The target is a bacterial DUF2202 domain-containing protein.

Target sequence: MNELTDAEIAALHEALDDEYRAWATYDQVLADFGEVRPFSNIREAEARHIEALRTLFTRYGLPVPENPWPGRVDLYDSLRDACKAGVAAEIANGAMYDRLLEASRRDDILAVLRNLRDASQQRHLPAFRRCAQGSPGGRGGAGRHRGGRERA

Starting minibinder: DLLEELEELYDAFFKLFTMYKEAMEEYKSSNSDDDDDEDEFIDEMDYAFNMLYIYLMSLQEAIKRSNSSGSHGR

A model of the two together, with the target as the first chain:
């Protein structure tokens, strides 16, 4: 059996913990503000990322830790603030994967980590940037959200 | 057991193929240029291909073990 090095095990745990936290954070946002894009589709992407990482744990005979983050994530006053936090989280996630990709040369680990990094950097980061910045004059429908009606 | 492992891999491949078919049908029926819909579709497809690769590695490993066992006549 090709045993993982300590560095490889640490990388898998760090990746899984970060994806766990992202899932729990976006799940909390959806609970607080309703099912809204991009949080709804990105939460499902984080669930798939978790499953991919858990598959690596299983392949290498590692016990799979539970997600410790539900109920322990930051709360936001508005969707715009949550979107800004999403931008920061995806930037950090990209930097994390750039570092973790140096920990292993195993094809299965590299394939998973690259896929997760690419999802983050190519799709999720731009999606959060779109919602964080919003277009003051560019939105269809023209009307601004009324505070009382939109806060319900 | 090798046979159990192969059955589990078959089930994983079938589930993955079913997910791909459903995602493709949903994407075609949406006929949307919404960035979030496109991101969702690509997220689903990239995951499916990535996991297909992982399961193919597992299948190849299982086949190699089976061939070694078969060549000895048990």
């Amino acid at each position: 059996m090709n045993e993982l090095t300590d560095a490889e095990i640490a990388a898998l745990h760090e990746a899984l913990d970060d994806e766990y936290r992202a899932w729990a954070t976006y799940d909390q946002v959806l609970a607080d503000f309703g099912e809204v894009r991009p949080f709804s589709n990105i939460r499902e992407a984080e669930a798939r990322h978790i499953e991919a990482l858990r598959t690596l744990f299983t392949r290498y005979g590692l016990p799979v830790p539970e997600n410790p983050w539900p109920g322990r994530v930051d709360l936001y006053d508005s969707l715009r603030d949550a979107c800004k936090a999403g931008v920061a989280a995806e930037i950090a996630n990209g930097a994390m994967y750039d570092r973790l990709l140096e920990a292993s040369r195993r094809d299965d680990i590299l394939a998973v980590l690259r896929n997760l990094r690419d999802a983050s950097q190519q799709r999720h980061l731009p999606a959060f940037r779109r919602c964080a910045q919003g277009s003051p004059g560019g939105r269809g429908g023209a009307g601004r959200h009324r505070g009382g009606r939109e806060r319900a | 057991d090798l046979l159990e492992e192969l059955e589990e891999l078959y089930d994983a491949f079938f589930k993955l193929f079913t997910m791909y078919k459903e995602a493709m049908e949903e994407y075609k029926s949406s006929n949307s240029d919404d960035d979030d819909d496109e991101d969702e579709f690509i997220d689903e497809m990239d995951y499916a291909f990535n996991m297909l690769y992982i399961y193919l590695m597992s299948l190849q490993e299982a086949i190699k073990r089976s061939n070694s066992s078969g060549s000895h006549g048990r």

All structures and binding changes here are computer predictions, not measurements.

## Mutant 1

Q: How should alanine in place of the binder's Met57 rank against the baseline, the starting design?

A: Below it in predicted binding. Met57, on the binder's second helix, rests against the target's Asp107 and Asp108. Alanine only grazes the target's Arg59, and the binder's Asn50 loses its hydrogen bond to the target's Ala111 backbone. Methionine's reach probably matters.

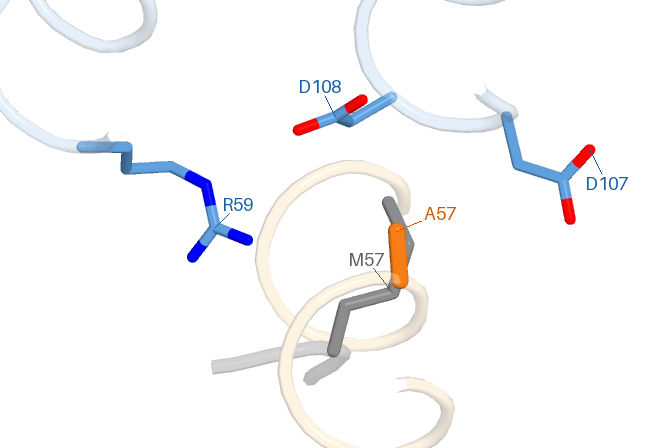
Alanine in place of Met57, with the old side chain gray, the new one orange and the target's Arg59, Asp107 and Asp108 blue. Dashes in these pictures mark polar contacts in a single prediction; the text counts only contacts that most of the models share.

## Mutant 2

Q: Should I expect asparagine in place of Asp36, with tryptophan in place of Glu61, to boost binding?

A: No, expect little change. Asn36 stays against the target's Arg37 and Pro38 but loses a backbone hydrogen bond to Arg37 and a salt bridge to Arg130. Trp61 trades a salt bridge to the target's Arg59 for contact with Arg59 and Tyr60. A new bridge from the binder's Glu44 to the target's Arg48 may help compensate.

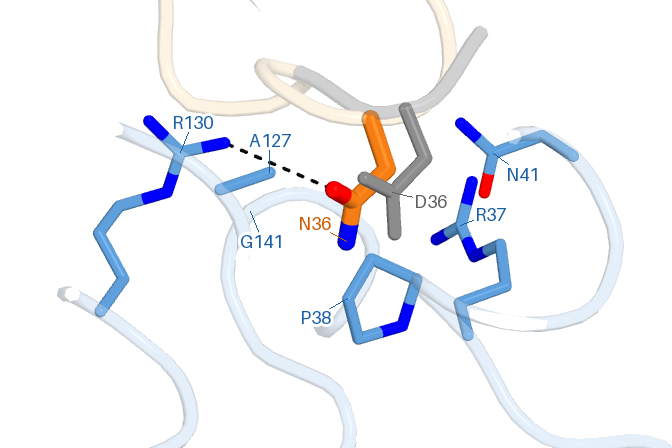
Asparagine in place of Asp36, near the target's Arg37, Pro38 and Arg130.

## Mutant 3

Q: Does glutamate in place of Asp37, with glutamine in place of Glu61, weaken or strengthen the association?

A: Neither, in the prediction. The old residues form salt bridges to the target's Arg37 and Arg59, respectively, while their replacements merely brush those arginines. These bridges seem dispensable, perhaps because water competes for exposed charges.

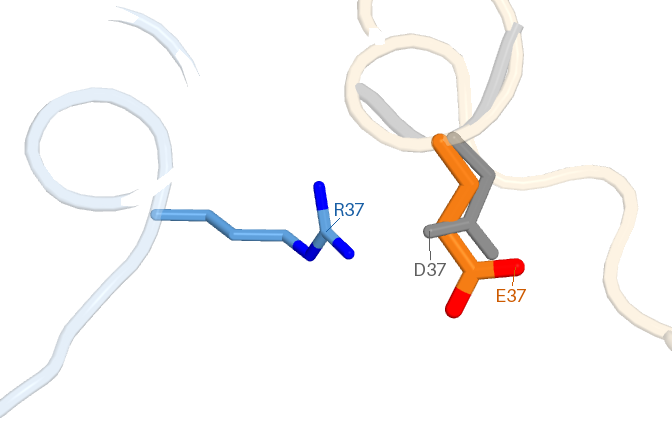
Glutamate in place of Asp37, beside the target's Arg37.

## Mutant 4

Q: With aspartate in place of Tyr47, does the binder hold the target more tightly than the baseline does?

A: No, it is predicted to bind far less tightly. Tyr47, midway along the binding helix, lies against the target's Arg48. The mutant cannot be placed reliably, so its contacts are unknown. A small acid may be a poor substitute for a ring's broad surface, even beside an arginine.

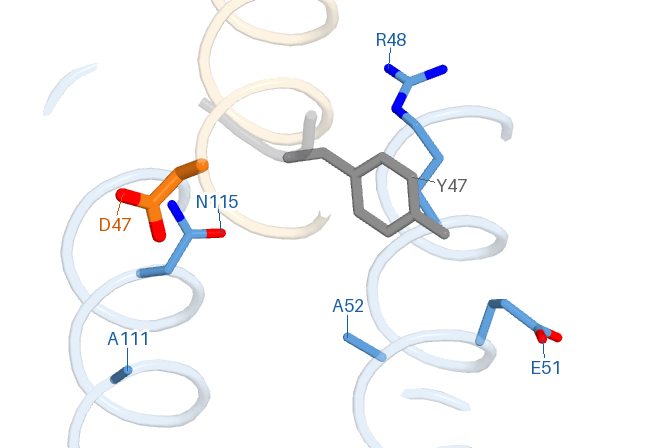
Aspartate in place of Tyr47, laid onto the earlier design's pose near the target's Arg48, Glu51 and Ala52.

## Mutant 5

Q: What happens to affinity with histidine in place of Tyr47 and valine in place of Met57?

A: Predicted affinity falls. His47 keeps contact with the target's Arg48 and adds a hydrogen bond to Glu51. Val57, like alanine, loses the target's Asp107 and Asp108, and the binder's Ile54 slips off the target's Arg59 and Asp108. Shortening residue 57 is a plausible cause, though this pair cannot isolate it.

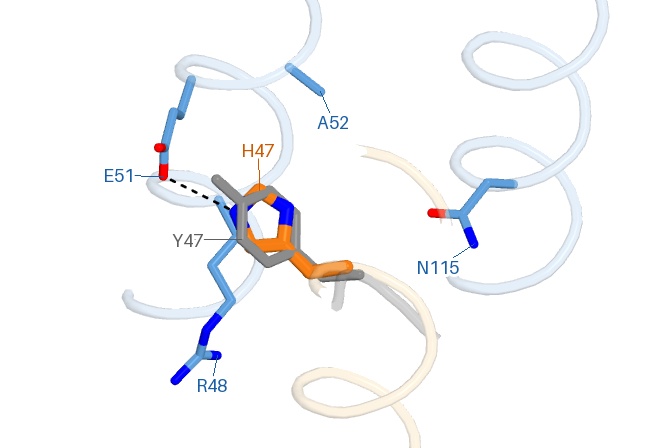
Histidine in place of Tyr47, near the target's Arg48 and Glu51.

## Mutant 6

Q: How should asparagine in place of Asp43, with serine in place of Asn50, rank against the baseline?

A: Below it, by prediction. Asp43 forms a salt bridge to the target's Arg123 and a hydrogen bond to His124; neutral Asn43 hydrogen-bonds only to Arg123. Ser50 bonds to the target's Asn115 instead of the Ala111 backbone. Either change could be costly.

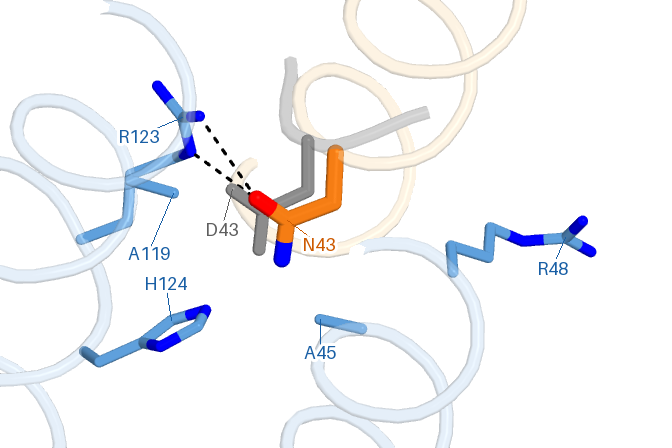
Asparagine in place of Asp43, near the target's Ala45, Arg123 and His124.

## Mutant 7

Q: Should I expect asparagine in place of Glu40, with alanine in place of Asp46, to boost binding?

A: Yes, a boost is predicted, and both substitutions enter the baseline. Asn40 stays against the target's Asn41 and exchanges a salt bridge to Arg37 for a hydrogen bond to Arg48. Ala46 gives up a salt bridge to the target's Arg123, while the binder's Asp33 settles against the target's Arg37. Thinning a crowded run of acids may help, but neither substitution can be credited alone.

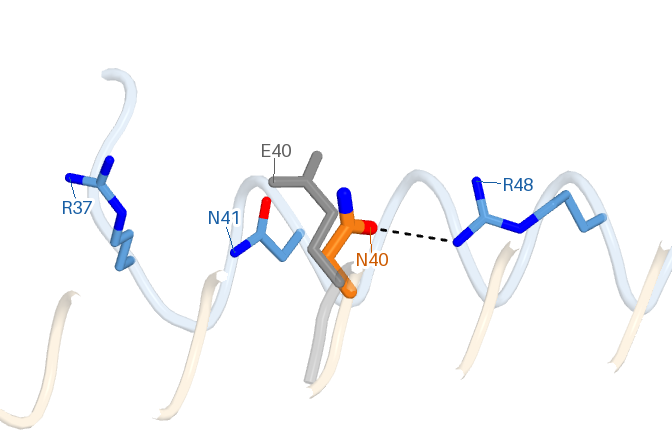
Asparagine in place of Glu40, near the target's Arg37, Asn41 and Arg48.

## Mutant 8

Q: Does tyrosine in place of Asp39 weaken or strengthen the association?

A: Neither, as modelled. Tyr39 keeps contact with the target's Arg123 but loses the salt bridge to Arg130. On the binder's first helix, Lys21 and Glu25 gain bridges to the target's Asp118 and Arg123, respectively, possibly balancing the loss.

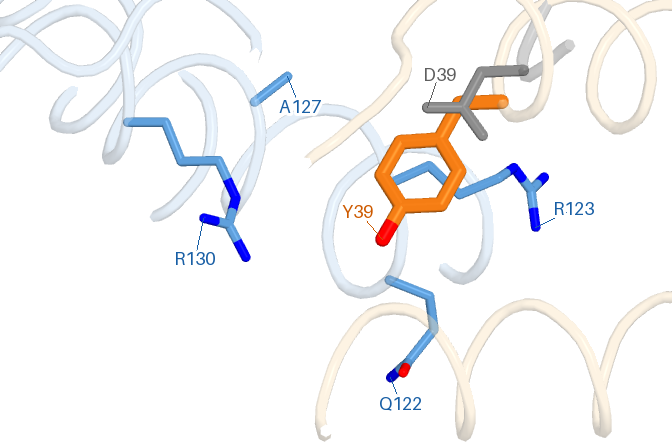
Tyrosine in place of Asp39, near the target's Arg123 and Arg130.

## Mutant 9

Q: With serine in place of Asp33 and leucine in place of Asn40, does the binder hold on more tightly?

A: No, less tightly, according to the prediction. Ser33 loses the salt bridge to the target's Arg37, although the binder's Asp34 picks one up. Leu40 still touches the target's Asn41, but its hydrocarbon side chain cannot hydrogen-bond to Arg48. Either loss may contribute.

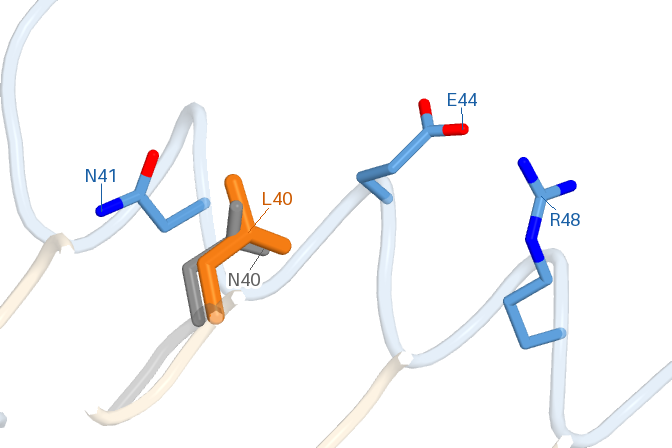
Leucine in place of Asn40, near the target's Asn41 and Arg48.

## Mutant 10

Q: What happens to affinity with tryptophan in place of Ser32?

A: Computed affinity falls. Ser32, near the start of the second helix, just skims the target's Arg130, and tryptophan finds no lasting partner. The binder's Asp33 also stops resting on the target's Arg37. The bulky ring may disturb the neighboring acidic stretch, though the contacts leave the cause unclear.

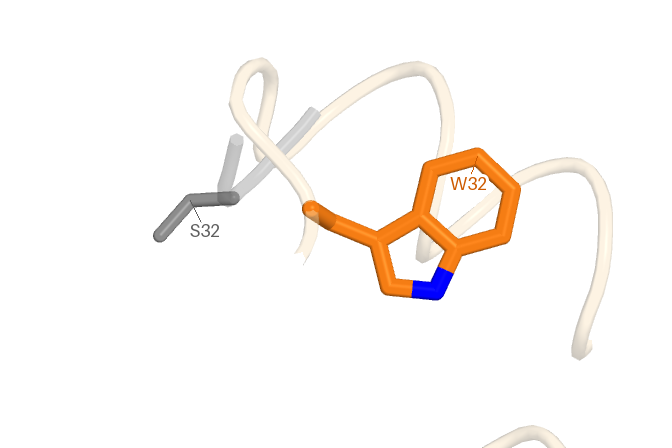
Tryptophan in place of Ser32, with the old binder laid onto the new pose and no target residue close enough to draw.

## Mutant 11

Q: How should arginine in place of Gln60 rank against the baseline?

A: Above it in predicted binding, so Arg60 is carried forward. Neither residue, near the far end of the second helix, makes consistent contact with the target. The binder's Lys28 no longer sits near the target's like-charged Arg130, but that is a distant change, and the contacts do not really explain the gain.

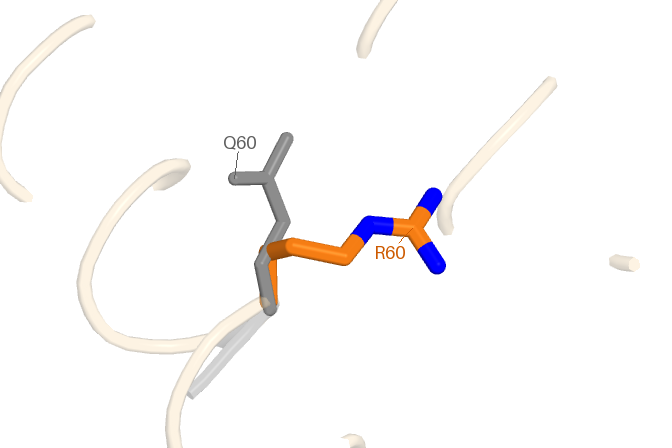
Arginine in place of Gln60, with the old binder laid onto the new pose and no target residue near enough to show.

## Mutant 12

Q: Should I expect arginine in place of Asn50 to boost binding?

A: No, expect a decline. Arg50 keeps the hydrogen bond to the target's Ala111 backbone and the contacts with Val112 and Asn115, but the binder's Asp43 fits less closely against the target's His124. A long, positive side chain may sit poorly on this arginine-rich face.

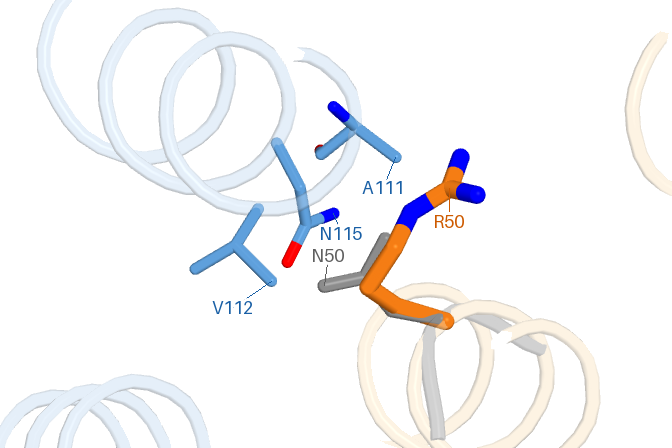
Arginine in place of Asn50, near the target's Ala111, Val112 and Asn115.

## Mutant 13

Q: Does histidine in place of Tyr47, on its own, weaken or strengthen the association?

A: It is predicted to do neither. Tyr47 now touches the target's Arg48, Glu51 and Ala52; histidine loses Ala52 but hydrogen-bonds to Glu51. A smaller ring apparently suffices. This points toward Val57 as the liability in mutant 5, although the baseline has since changed.

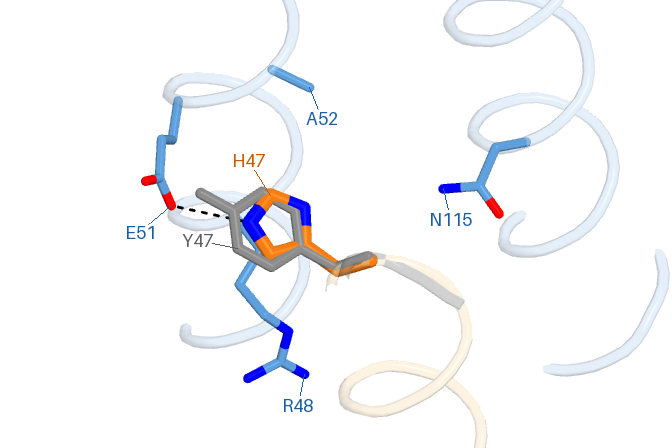
Histidine in place of Tyr47, beside the target's Arg48, Glu51 and Ala52.

## Mutant 14

Q: With aspartate in place of the binder's Glu44, is the target held more tightly?

A: No, about as tightly in the model. The shorter acid still touches the target's Arg48 and keeps the salt bridge, perhaps because arginine is flexible enough to adjust.

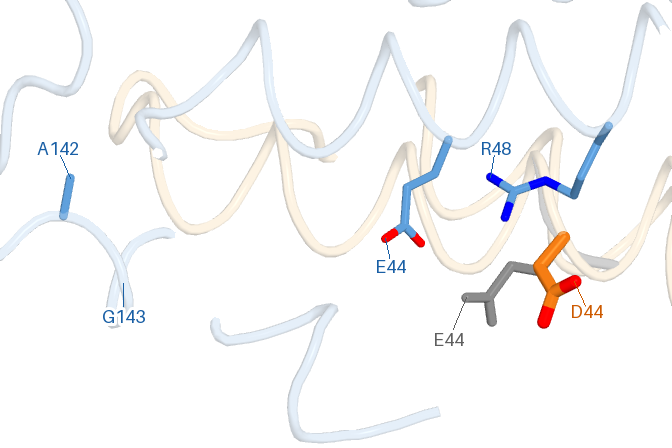
Aspartate in place of the binder's Glu44, beside the target's Arg48.

## Mutant 15

Q: What happens to affinity with glutamine in place of the binder's Glu44?

A: Predicted affinity holds steady. Glutamine stays against the target's Arg48 without the salt bridge, suggesting that charge here adds little.

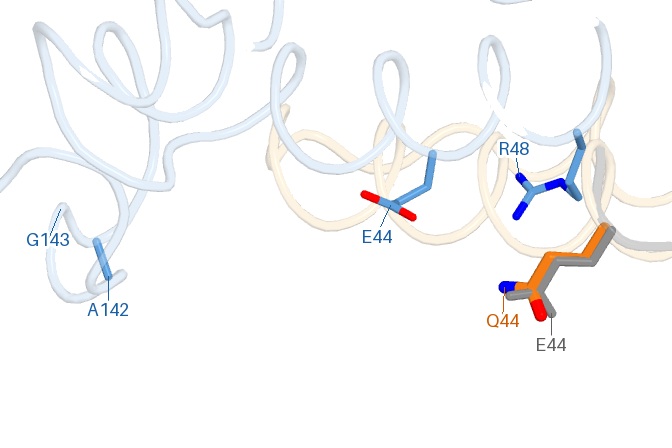
Glutamine in place of the binder's Glu44, beside the target's Arg48.

## Mutant 16

Q: How should aspartate in place of Glu38, with glutamate in place of Asp43, rank against the baseline?

A: Below it, as computed. Asp38 loses the salt bridge to the target's loop residue Arg149. Glu43 keeps its bonds to the target's Arg123 and His124 and adds one to His49, but nestles less closely against the first two. Charge is unchanged, so side-chain length probably matters at one or both sites.

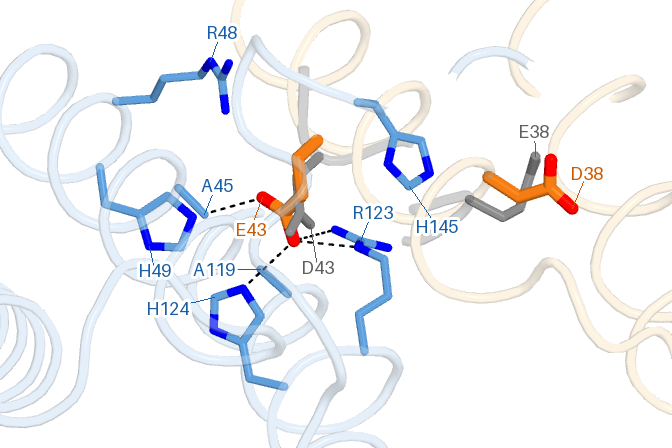
Glutamate in place of Asp43 and aspartate in place of Glu38, with the target's His49, Arg123 and His124.

## What the target wants

The best design is mutant 11, carrying Asn40, Ala46 and Arg60. It is predicted to bind better than the start, with a confidently modelled interface.

Final sequence: DLLEELEELYDAFFKLFTMYKEAMEEYKSSNSDDDDDEDNFIDEMAYAFNMLYIYLMSLREAIKRSNSSGSHGR

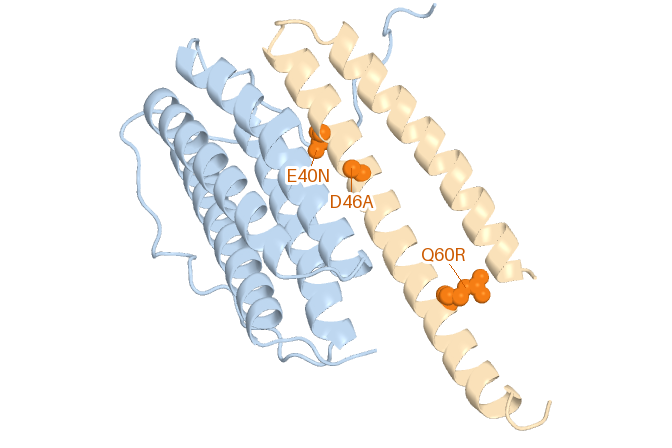
The final complex, with the target pale blue, the binder pale orange and the substituted side chains as orange spheres.

The predictions favor a helix whose acidic end faces the target's Arg37, Arg123, Arg130 and Arg149. In the binder's middle, they favor a ring at 47, tyrosine or histidine, against the target's Arg48, and asparagine at 50 by the target's Ala111 backbone. Farther along, the binder's Ile54 and long Met57 cover the target's surface around Asp108. Glu38, Asn40, Asp43 and Ala46 are worth keeping in the binder, though the evidence comes only from paired substitutions, and Arg60 helps for unclear reasons.

The predictions disfavor aspartate at binder position 47 most strongly, and also a short side chain at 57, arginine at 50 and tryptophan at 32. Salt bridges alone are a poor guide: those from binder positions 36, 37, 39, 44 and 61 each disappear in some mutant with little change in predicted binding.